A nanobody against a cullin neddylation domain

This site asks a binder to cover a surface crowded with charges of both signs. Arginines and a lysine lie among aspartates and glutamates, so a side chain that pairs with one neighbour may repel the next, and any charge stripped of its water needs a partner. The target is a cullin neddylation domain-containing protein from Digenea, possibly just one domain of it, and the binder is a 118-residue nanobody. The structures and binding effects described here are computed predictions, not measurements.

Target sequence: MPLTPENQVQSITVKESEPERQETRARADENRRYVIEATIVRVMKARKTLGHGQLVVEVIEQLKSRFVPTPVMIKQRIESLIEREFLARMEDDRRVYRYLA

Starting nanobody: QVQLVESGGGLVQAGGSLRLSCAASRSIFGADYMGWYRQAPGKQRELVADISDDESTKYADSVKGRFTIARDNAKNTAYLQMNSLKPEDTAVYYCNAYFMDLGGLDLWGQGTQVTVSS

The two are predicted to dock like this:
């Protein structure tokens, strides 16, 4: 192995490549999405029905010691849970969710 | 900063029609719903109709087939066409805009009186 040139430093240096850094960020983002979804499900299991504004507040309160999710992230996870039929919008008020067993 | 202003209310005889308008003083980008609520004396405020940013609509059972909601995004305006009005439609009508991206923020108008005489 070459001992000293900068090319050897690049080839020897254990640095995250750009693809490896992107994978690490993708795993962290996936974990955050999972944690937000799990928190939404836990709140909704307990409440059975809950309005959007109250659900956002409760999710932020439960997660704030780990990371602070944005309202946009929470909305996106709620929409995903509705698509996957863990939640539904109430027929008489689309701003209120109900938990699906 | 952003205000919703209702217009088009008033006194009308039963069977008549009114068209309510709700204009925002600024662009309301990101409003998931614009809609109309009403409150009669001694009663709770109730949803009359709303319309989403993709123009899907929802109506209270009591107004289905008589009222039509529409949205003009270029004018930042929502409209409620009220046909076949009945005395029980008498209420103050409030415009609402709802923002899920802001954690469930509501903007409310000041209300416009609709009175339907028999």
């Amino acid at each position: 192995m070459p001992l000293t040139p900068e090319n050897q430093v690049q080839s020897i240096t254990v640095k995250e490549s750009e693809p490896e850094r992107q994978e690490t960020r993708a795993r962290a983002d996936e974990n955050r999405r999972y944690v937000i979804e799990a928190t939404i499900v836990r709140v909704m299991k307990a409440r059975k029905t809950l309005g959007h504004g109250q659900l956002v507040v409760e999710v932020i309160e439960q997660l704030k010691s780990r990371f602070v999710p944005t309202p946009v992230m929470i909305k996106q996870r709620i929409e995903s849970l509705i698509e996957r039929e863990f939640l539904a919008r109430m027929e008489d008020d689309r701003r209120v969710y109900r938990y699906l067993a | 900063q952003v205000q919703l202003v209702e217009s088009g209310g008033g006194l009308v005889q039963a069977g008549g029609s009114l068209r309510l308008s709700c204009a925002a003083s600024r662009s309301i980008f990101g409003a998931d719903y614009m809609g109309w609520y009403r409150q009669a004396p001694g009663k709770q405020r109730e949803l009359v109709a709303d319309i989403s940013d993709d123009e899907s609509t929802k109506y209270a059972d009591s107004v289905k087939g008589r009222f039509t909601i529409a949205r003009d995004n270029a004018k930042n305006t929502a409209y409620l066409q009220m046909n076949s009005l009945k005395p029980e439609d008498t209420a103050v009508y409030y415009c609402n805009a709802y923002f899920m991206d802001l954690g469930g923020l509501d903007l409310w108008g000041q209300g416009t009186q609709v009175t339907v005489s028999s």

Numbering runs sequentially along each chain, without an antibody scheme. At the outset, the binder's Asp32, Asp50, Asp101 and Asp106 form salt bridges with the target's Lys75, Arg94 and Arg95. Each mutant is made from, and compared with, the best design so far, called the reference. All changes are in the binder.

1. Ile51Val/Tyr98Thr is a poorer predicted binder than the starting design, which remains the reference. Ile51, in CDR2, only grazes the target's Arg94, while Tyr98, in CDR3, lies against Arg95. The mutant cannot be placed with confidence. Losing a broad ring beside an arginine is a plausible cost, but the two changes cannot be separated.

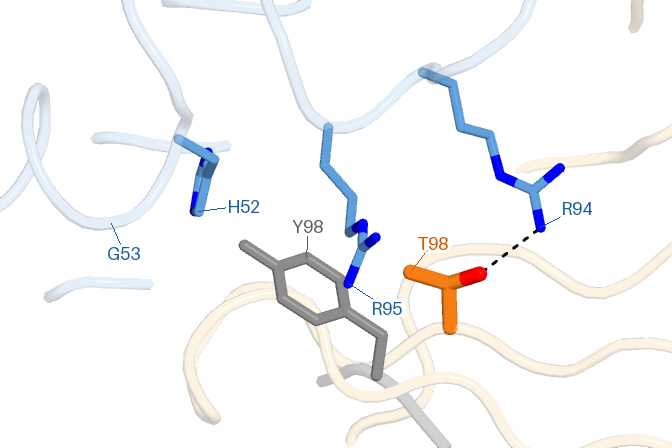
Tyr98Thr near the target's His52, Gly53, Arg94 and Arg95, with the old side chain gray, the new one orange and target residues blue. Here and below, any dashes link polar atoms that lie close in one sampled model; the text goes by what most predictions agree on, which may be fewer bonds.

2. Met100Glu is more likely to bind, by the model, and becomes the reference. In CDR3, Met100 rests against the target's His52 and Lys75 and hydrogen-bonds to His52 through the backbone. Glutamate keeps these contacts and adds salt bridges to Lys75 and Arg89. That pairing apparently outweighs both the nearby negative charge of the target's Glu79 and the loss of the binder's Tyr33 packing on Arg95.

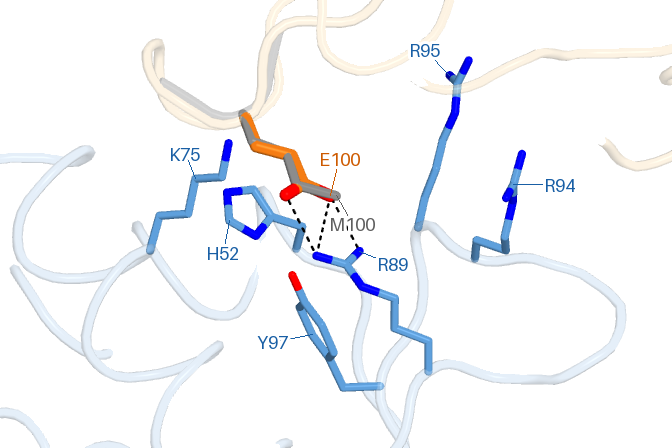
Met100Glu with the target's His52, Lys75, Arg89 and Tyr97.

3. Tyr33His gives a much poorer predicted binder and is dropped. Tyr33, in CDR1, hydrogen-bonds to the target's Arg89 and packs against Arg94. With histidine, no reliable arrangement of the complex emerges. The shorter side chain probably cannot reach where the tyrosine hydroxyl does.

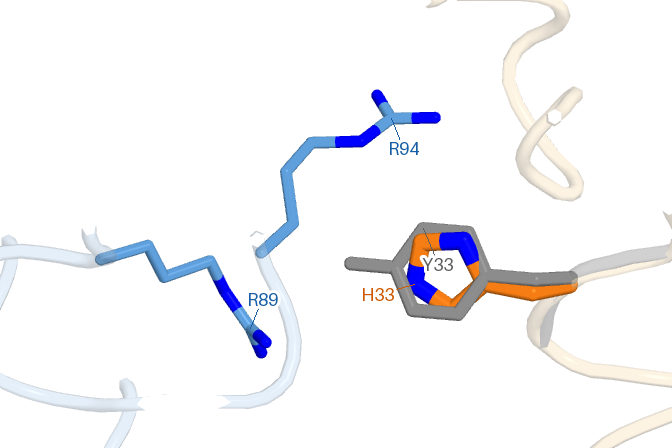
Tyr33His, overlaid on the reference pose, with the target's Arg89 and Arg94.

4. With Tyr98His/Asp101Ala, the model finds binding far more likely, and both changes are carried forward. His98 still packs on the target's Arg95 and also meets His52. Ala101 gives up aspartate's salt bridge to Lys75 and its packing on Val72, leaving only glancing contact. Elsewhere, the binder's Tyr33 settles against Arg89, framework Tyr37 hydrogen-bonds to Asp93, and Leu47 packs on Asp92. Hydrogen bonds are lost from the binder's Lys58 to the Glu91 backbone, Asn96 to Arg95, and Glu100 to His52. The nanobody seems to reseat itself, though neither change can take the credit alone.

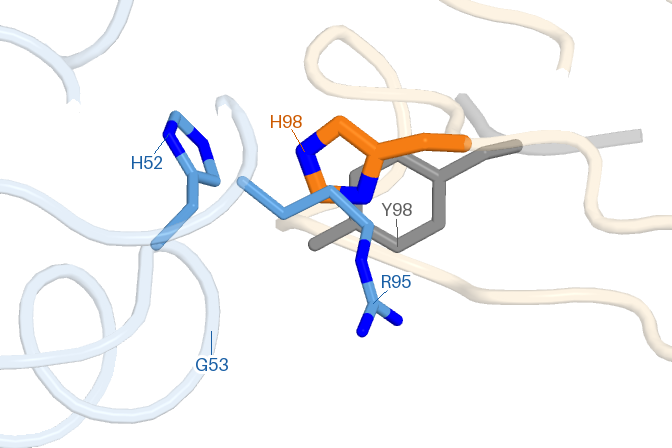
Tyr98His with the target's His52, Gly53 and Arg95.

5. Asn96Asp makes the nanobody far less likely to bind, by the model, so the reference stands. Asn96, at the base of CDR3, now only brushes the target's Arg95. An acid beside an arginine looks attractive, yet the mutant's placement is uncertain. The contacts do not explain why, although asparagine may help support the loop.

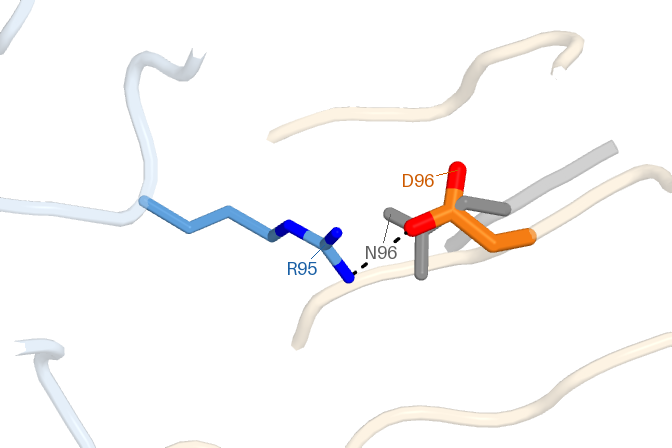
Asn96Asp beside the target's Arg95.

6. Phe29Ala yields a better predicted binder and takes over as the reference. Neither side chain makes lasting contact with the target from this CDR1 position, so the contacts offer no explanation. Removing the ring might alter how the loop presents the binder's Asp32 and Tyr33, but that is conjecture.

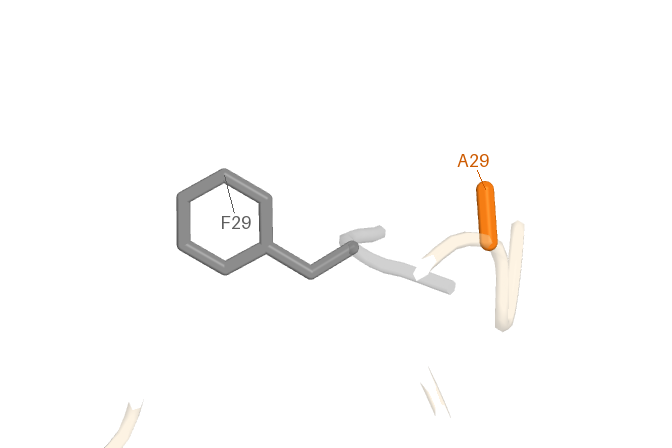
Phe29Ala, with no target residue close enough to be drawn.

7. Asn96Val is less likely to bind, by the model, and is set aside. Valine skims the target's Arg95 just as asparagine does. Since both an acid and a branched hydrocarbon fare worse here, the neutral amide may have a structural role that contacts with the target do not reveal.

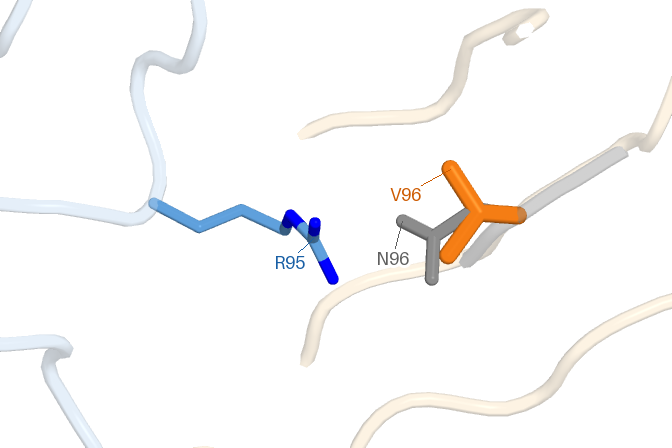
Asn96Val beside the target's Arg95.

8. Lys58Asn/His98Tyr produces a far poorer predicted binder, and neither change is kept. In CDR2, Lys58 packs on the target's Glu91, which the shorter asparagine hardly reaches. Tyr98 keeps Arg95 but loses His52. The binder's Asn96 and Glu100 regain their hydrogen bonds to Arg95 and His52, while the contacts that Tyr33, Tyr37 and Leu47 gained in mutant 4 disappear. This near reversal, with Ala101 still present, suggests that His98 supports the newer seating, although Lys58Asn may share the blame.

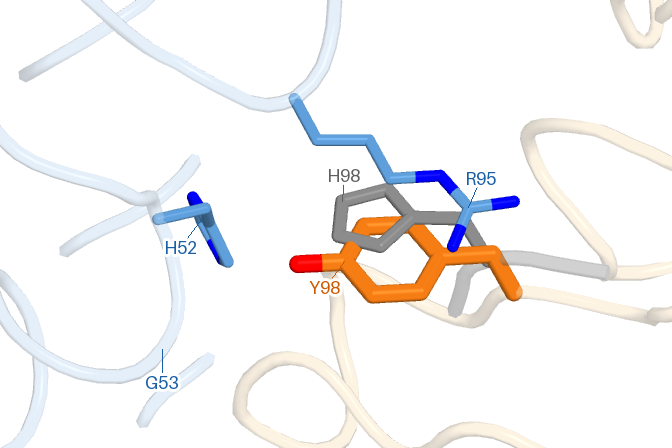
His98Tyr with the target's His52, Gly53 and Arg95.

9. For Tyr33Val/Gly103Val, binding is much less likely in the model, and the reference is unchanged. The mutant has no well-defined position on the target. Val33 lacks the ring and hydroxyl that engage Arg89 and Arg94. Val103 adds bulk where CDR3 passes lightly over the target's His52, Gly53, Val56 and Pro71. Either change could be responsible.

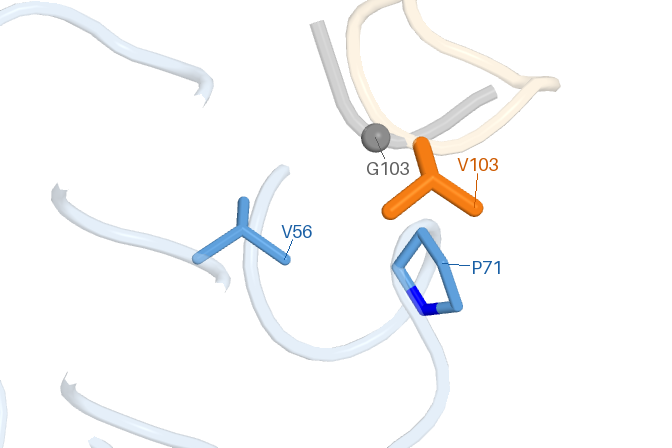
Gly103Val, overlaid on the reference pose, with the target's Val56 and Pro71.

10. Gly104Tyr is a much poorer predicted binder and goes no further. Gly104, in CDR3, lightly touches the target's His52 and Gly53. Tyrosine packs on Gly53, and the binder's Asp32 no longer sits close to the like-charged Glu79. Both sound helpful, so the contacts do not account for the result. The loop may need glycine's small size or backbone freedom.

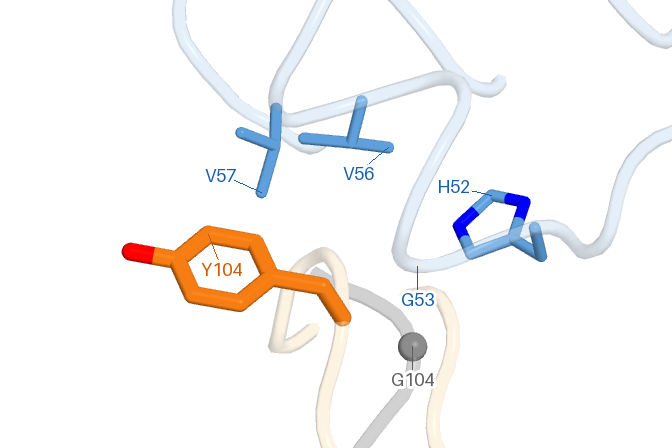
Gly104Tyr with the target's His52, Gly53, Val56 and Val57.

11. By the model, Asp32Tyr is far less likely to bind, and it is discarded. Asp32, in CDR1, forms a salt bridge with the target's Lys75 while lying near Glu79. Tyrosine removes the charge and adds bulk, and the complex is no longer modelled with confidence. The attraction to lysine probably matters more than the repulsion from glutamate.

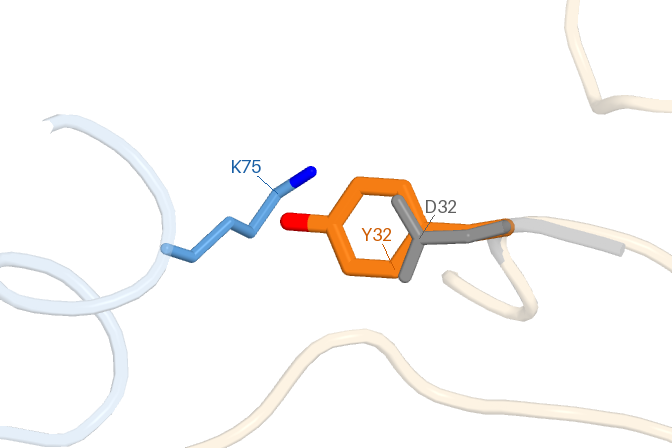
Asp32Tyr, overlaid on the reference pose, with the target's Lys75.

12. Asp50Gly leaves a far poorer predicted binder, so aspartate stays. From CDR2, Asp50 both packs against the target's Arg94 and forms a salt bridge with it. Glycine can supply neither side-chain interaction, and no dependable binding orientation is found. Arg94 appears to need this partner when the nanobody covers it.

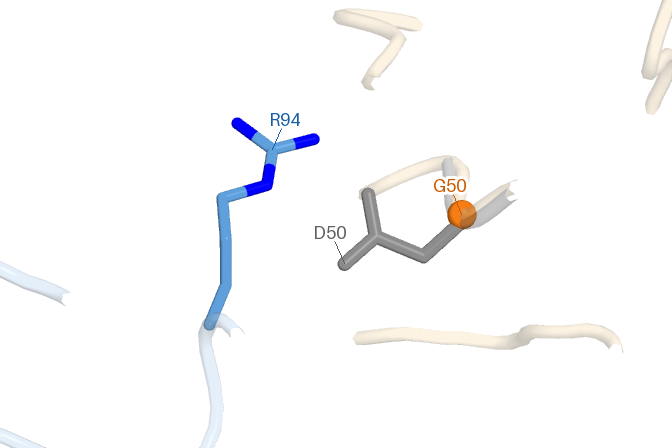
Asp50Gly, overlaid on the reference pose, with the target's Arg94.

13. Ser56Tyr is much less likely to bind, according to the model, and is not retained. Ser56, also in CDR2, hydrogen-bonds to the target's Arg94 through both backbone and side chain. The mutant's docking is unresolved. Tyrosine has a hydroxyl too, but carries it much farther out, on a ring that may crowd the arginine.

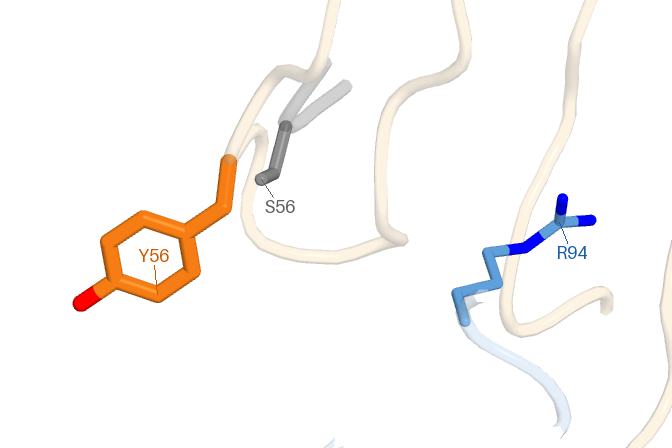
Ser56Tyr beside the target's Arg94.

14. Tyr33Trp makes for a far poorer predicted binder, and tyrosine is kept. Tryptophan still packs on the target's Arg89 and Arg94, but the hydrogen bond to Arg89 is gone. The binder's Glu100 recovers its backbone hydrogen bond to His52, evidently without compensating. Taken with the histidine result, this suggests that aromatic character is insufficient and that tyrosine's shape and hydroxyl matter.

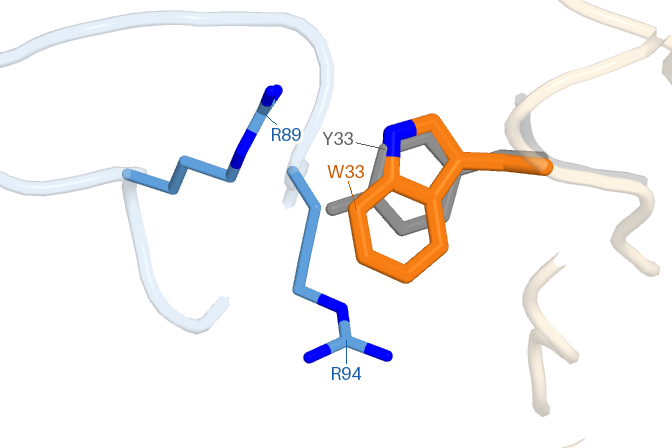
Tyr33Trp with the target's Arg89 and Arg94.

15. Lys58Arg is a poorer predicted binder, leaving the reference in place. Lysine lies against the target's Glu91, whereas arginine packs on Arg94, bringing like charges together. The change conserves charge but shifts it toward a neighbour that probably repels it.

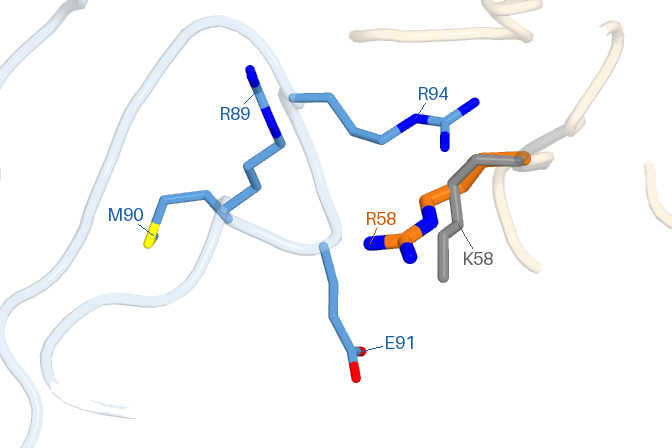
Lys58Arg with the target's Arg89, Met90, Glu91 and Arg94.

16. Asp32Leu leaves the nanobody much less likely to bind, by the model, and is rejected. Leucine is closer to aspartate in size than tyrosine is, but it cannot form the salt bridge to the target's Lys75, and the pose is again uncertain. Ring bulk alone is therefore unlikely to explain mutant 11.

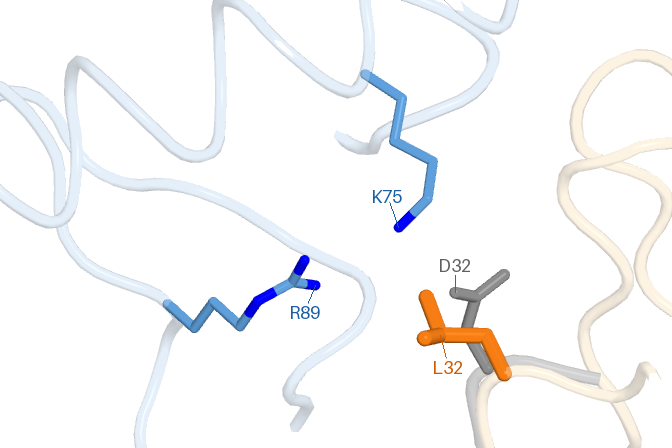
Asp32Leu, overlaid on the reference pose, with the target's Lys75 and Arg89.

17. Asp32Gln is a far poorer predicted binder and is not adopted. Glutamine could hydrogen-bond to the target's Lys75 without repelling Glu79, yet it gives no trustworthy complex. Aromatic, aliphatic and polar replacements all lose ground, which points to their shared lack of negative charge.

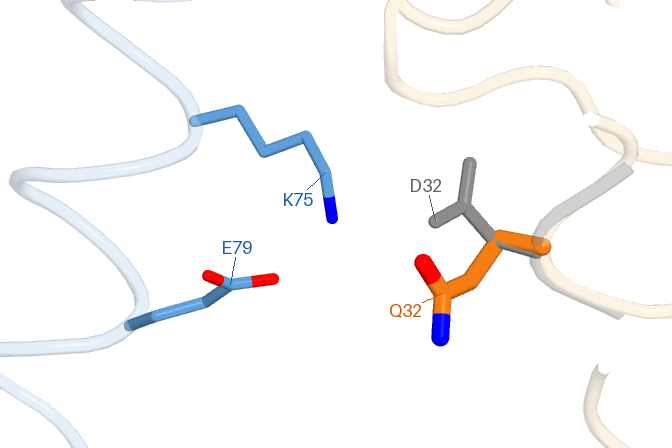
Asp32Gln, overlaid on the reference pose, with the target's Lys75 and Glu79.

The best design overall is mutant 6, which carries Phe29Ala/Tyr98His/Met100Glu/Asp101Ala. It is a far better predicted binder than the starting nanobody, and its interface is modelled with confidence.

Final nanobody: QVQLVESGGGLVQAGGSLRLSCAASRSIAGADYMGWYRQAPGKQRELVADISDDESTKYADSVKGRFTIARDNAKNTAYLQMNSLKPEDTAVYYCNAHFEALGGLDLWGQGTQVTVSS

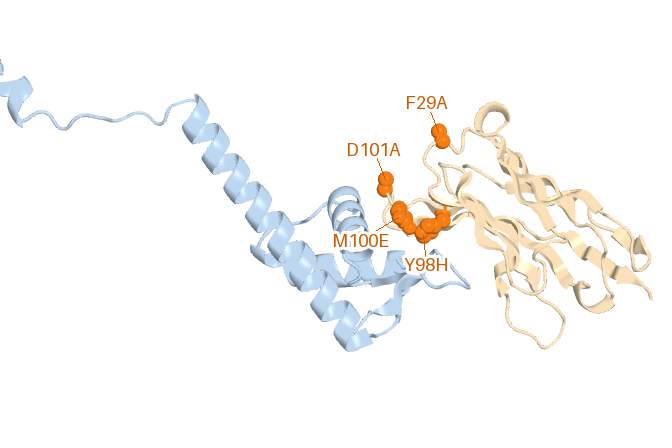
The final complex, with the target pale blue, the binder pale orange and side chains that differ from the start as orange spheres.

The predictions favor a binder that meets the target's basic residues with well-placed acids. Asp32 pairs with Lys75, Asp50 with Arg94, and Glu100 with both Lys75 and Arg89, while also hydrogen-bonding to the target's Tyr97. Around these, they favor tyrosine at binder position 33 for Arg89 and Arg94, a small hydrogen-bonding serine at 56, and lysine at 58 against Glu91. His98, packed on His52 and Arg95, is favored in combination with Ala101. The binder's Asp106 and Trp108 also engage Arg95, and Tyr37 and Leu47 reach the same target loop, though none of these is varied.

The predictions argue against removing the charge at 32 or 50, putting a large ring at 56 or 104, or turning a positive charge toward Arg94. They prefer alanine at 29 and asparagine at 96, for reasons the contacts leave open. Position 96 also shows the limit of charge matching: an acid is not favored merely because an arginine is nearby.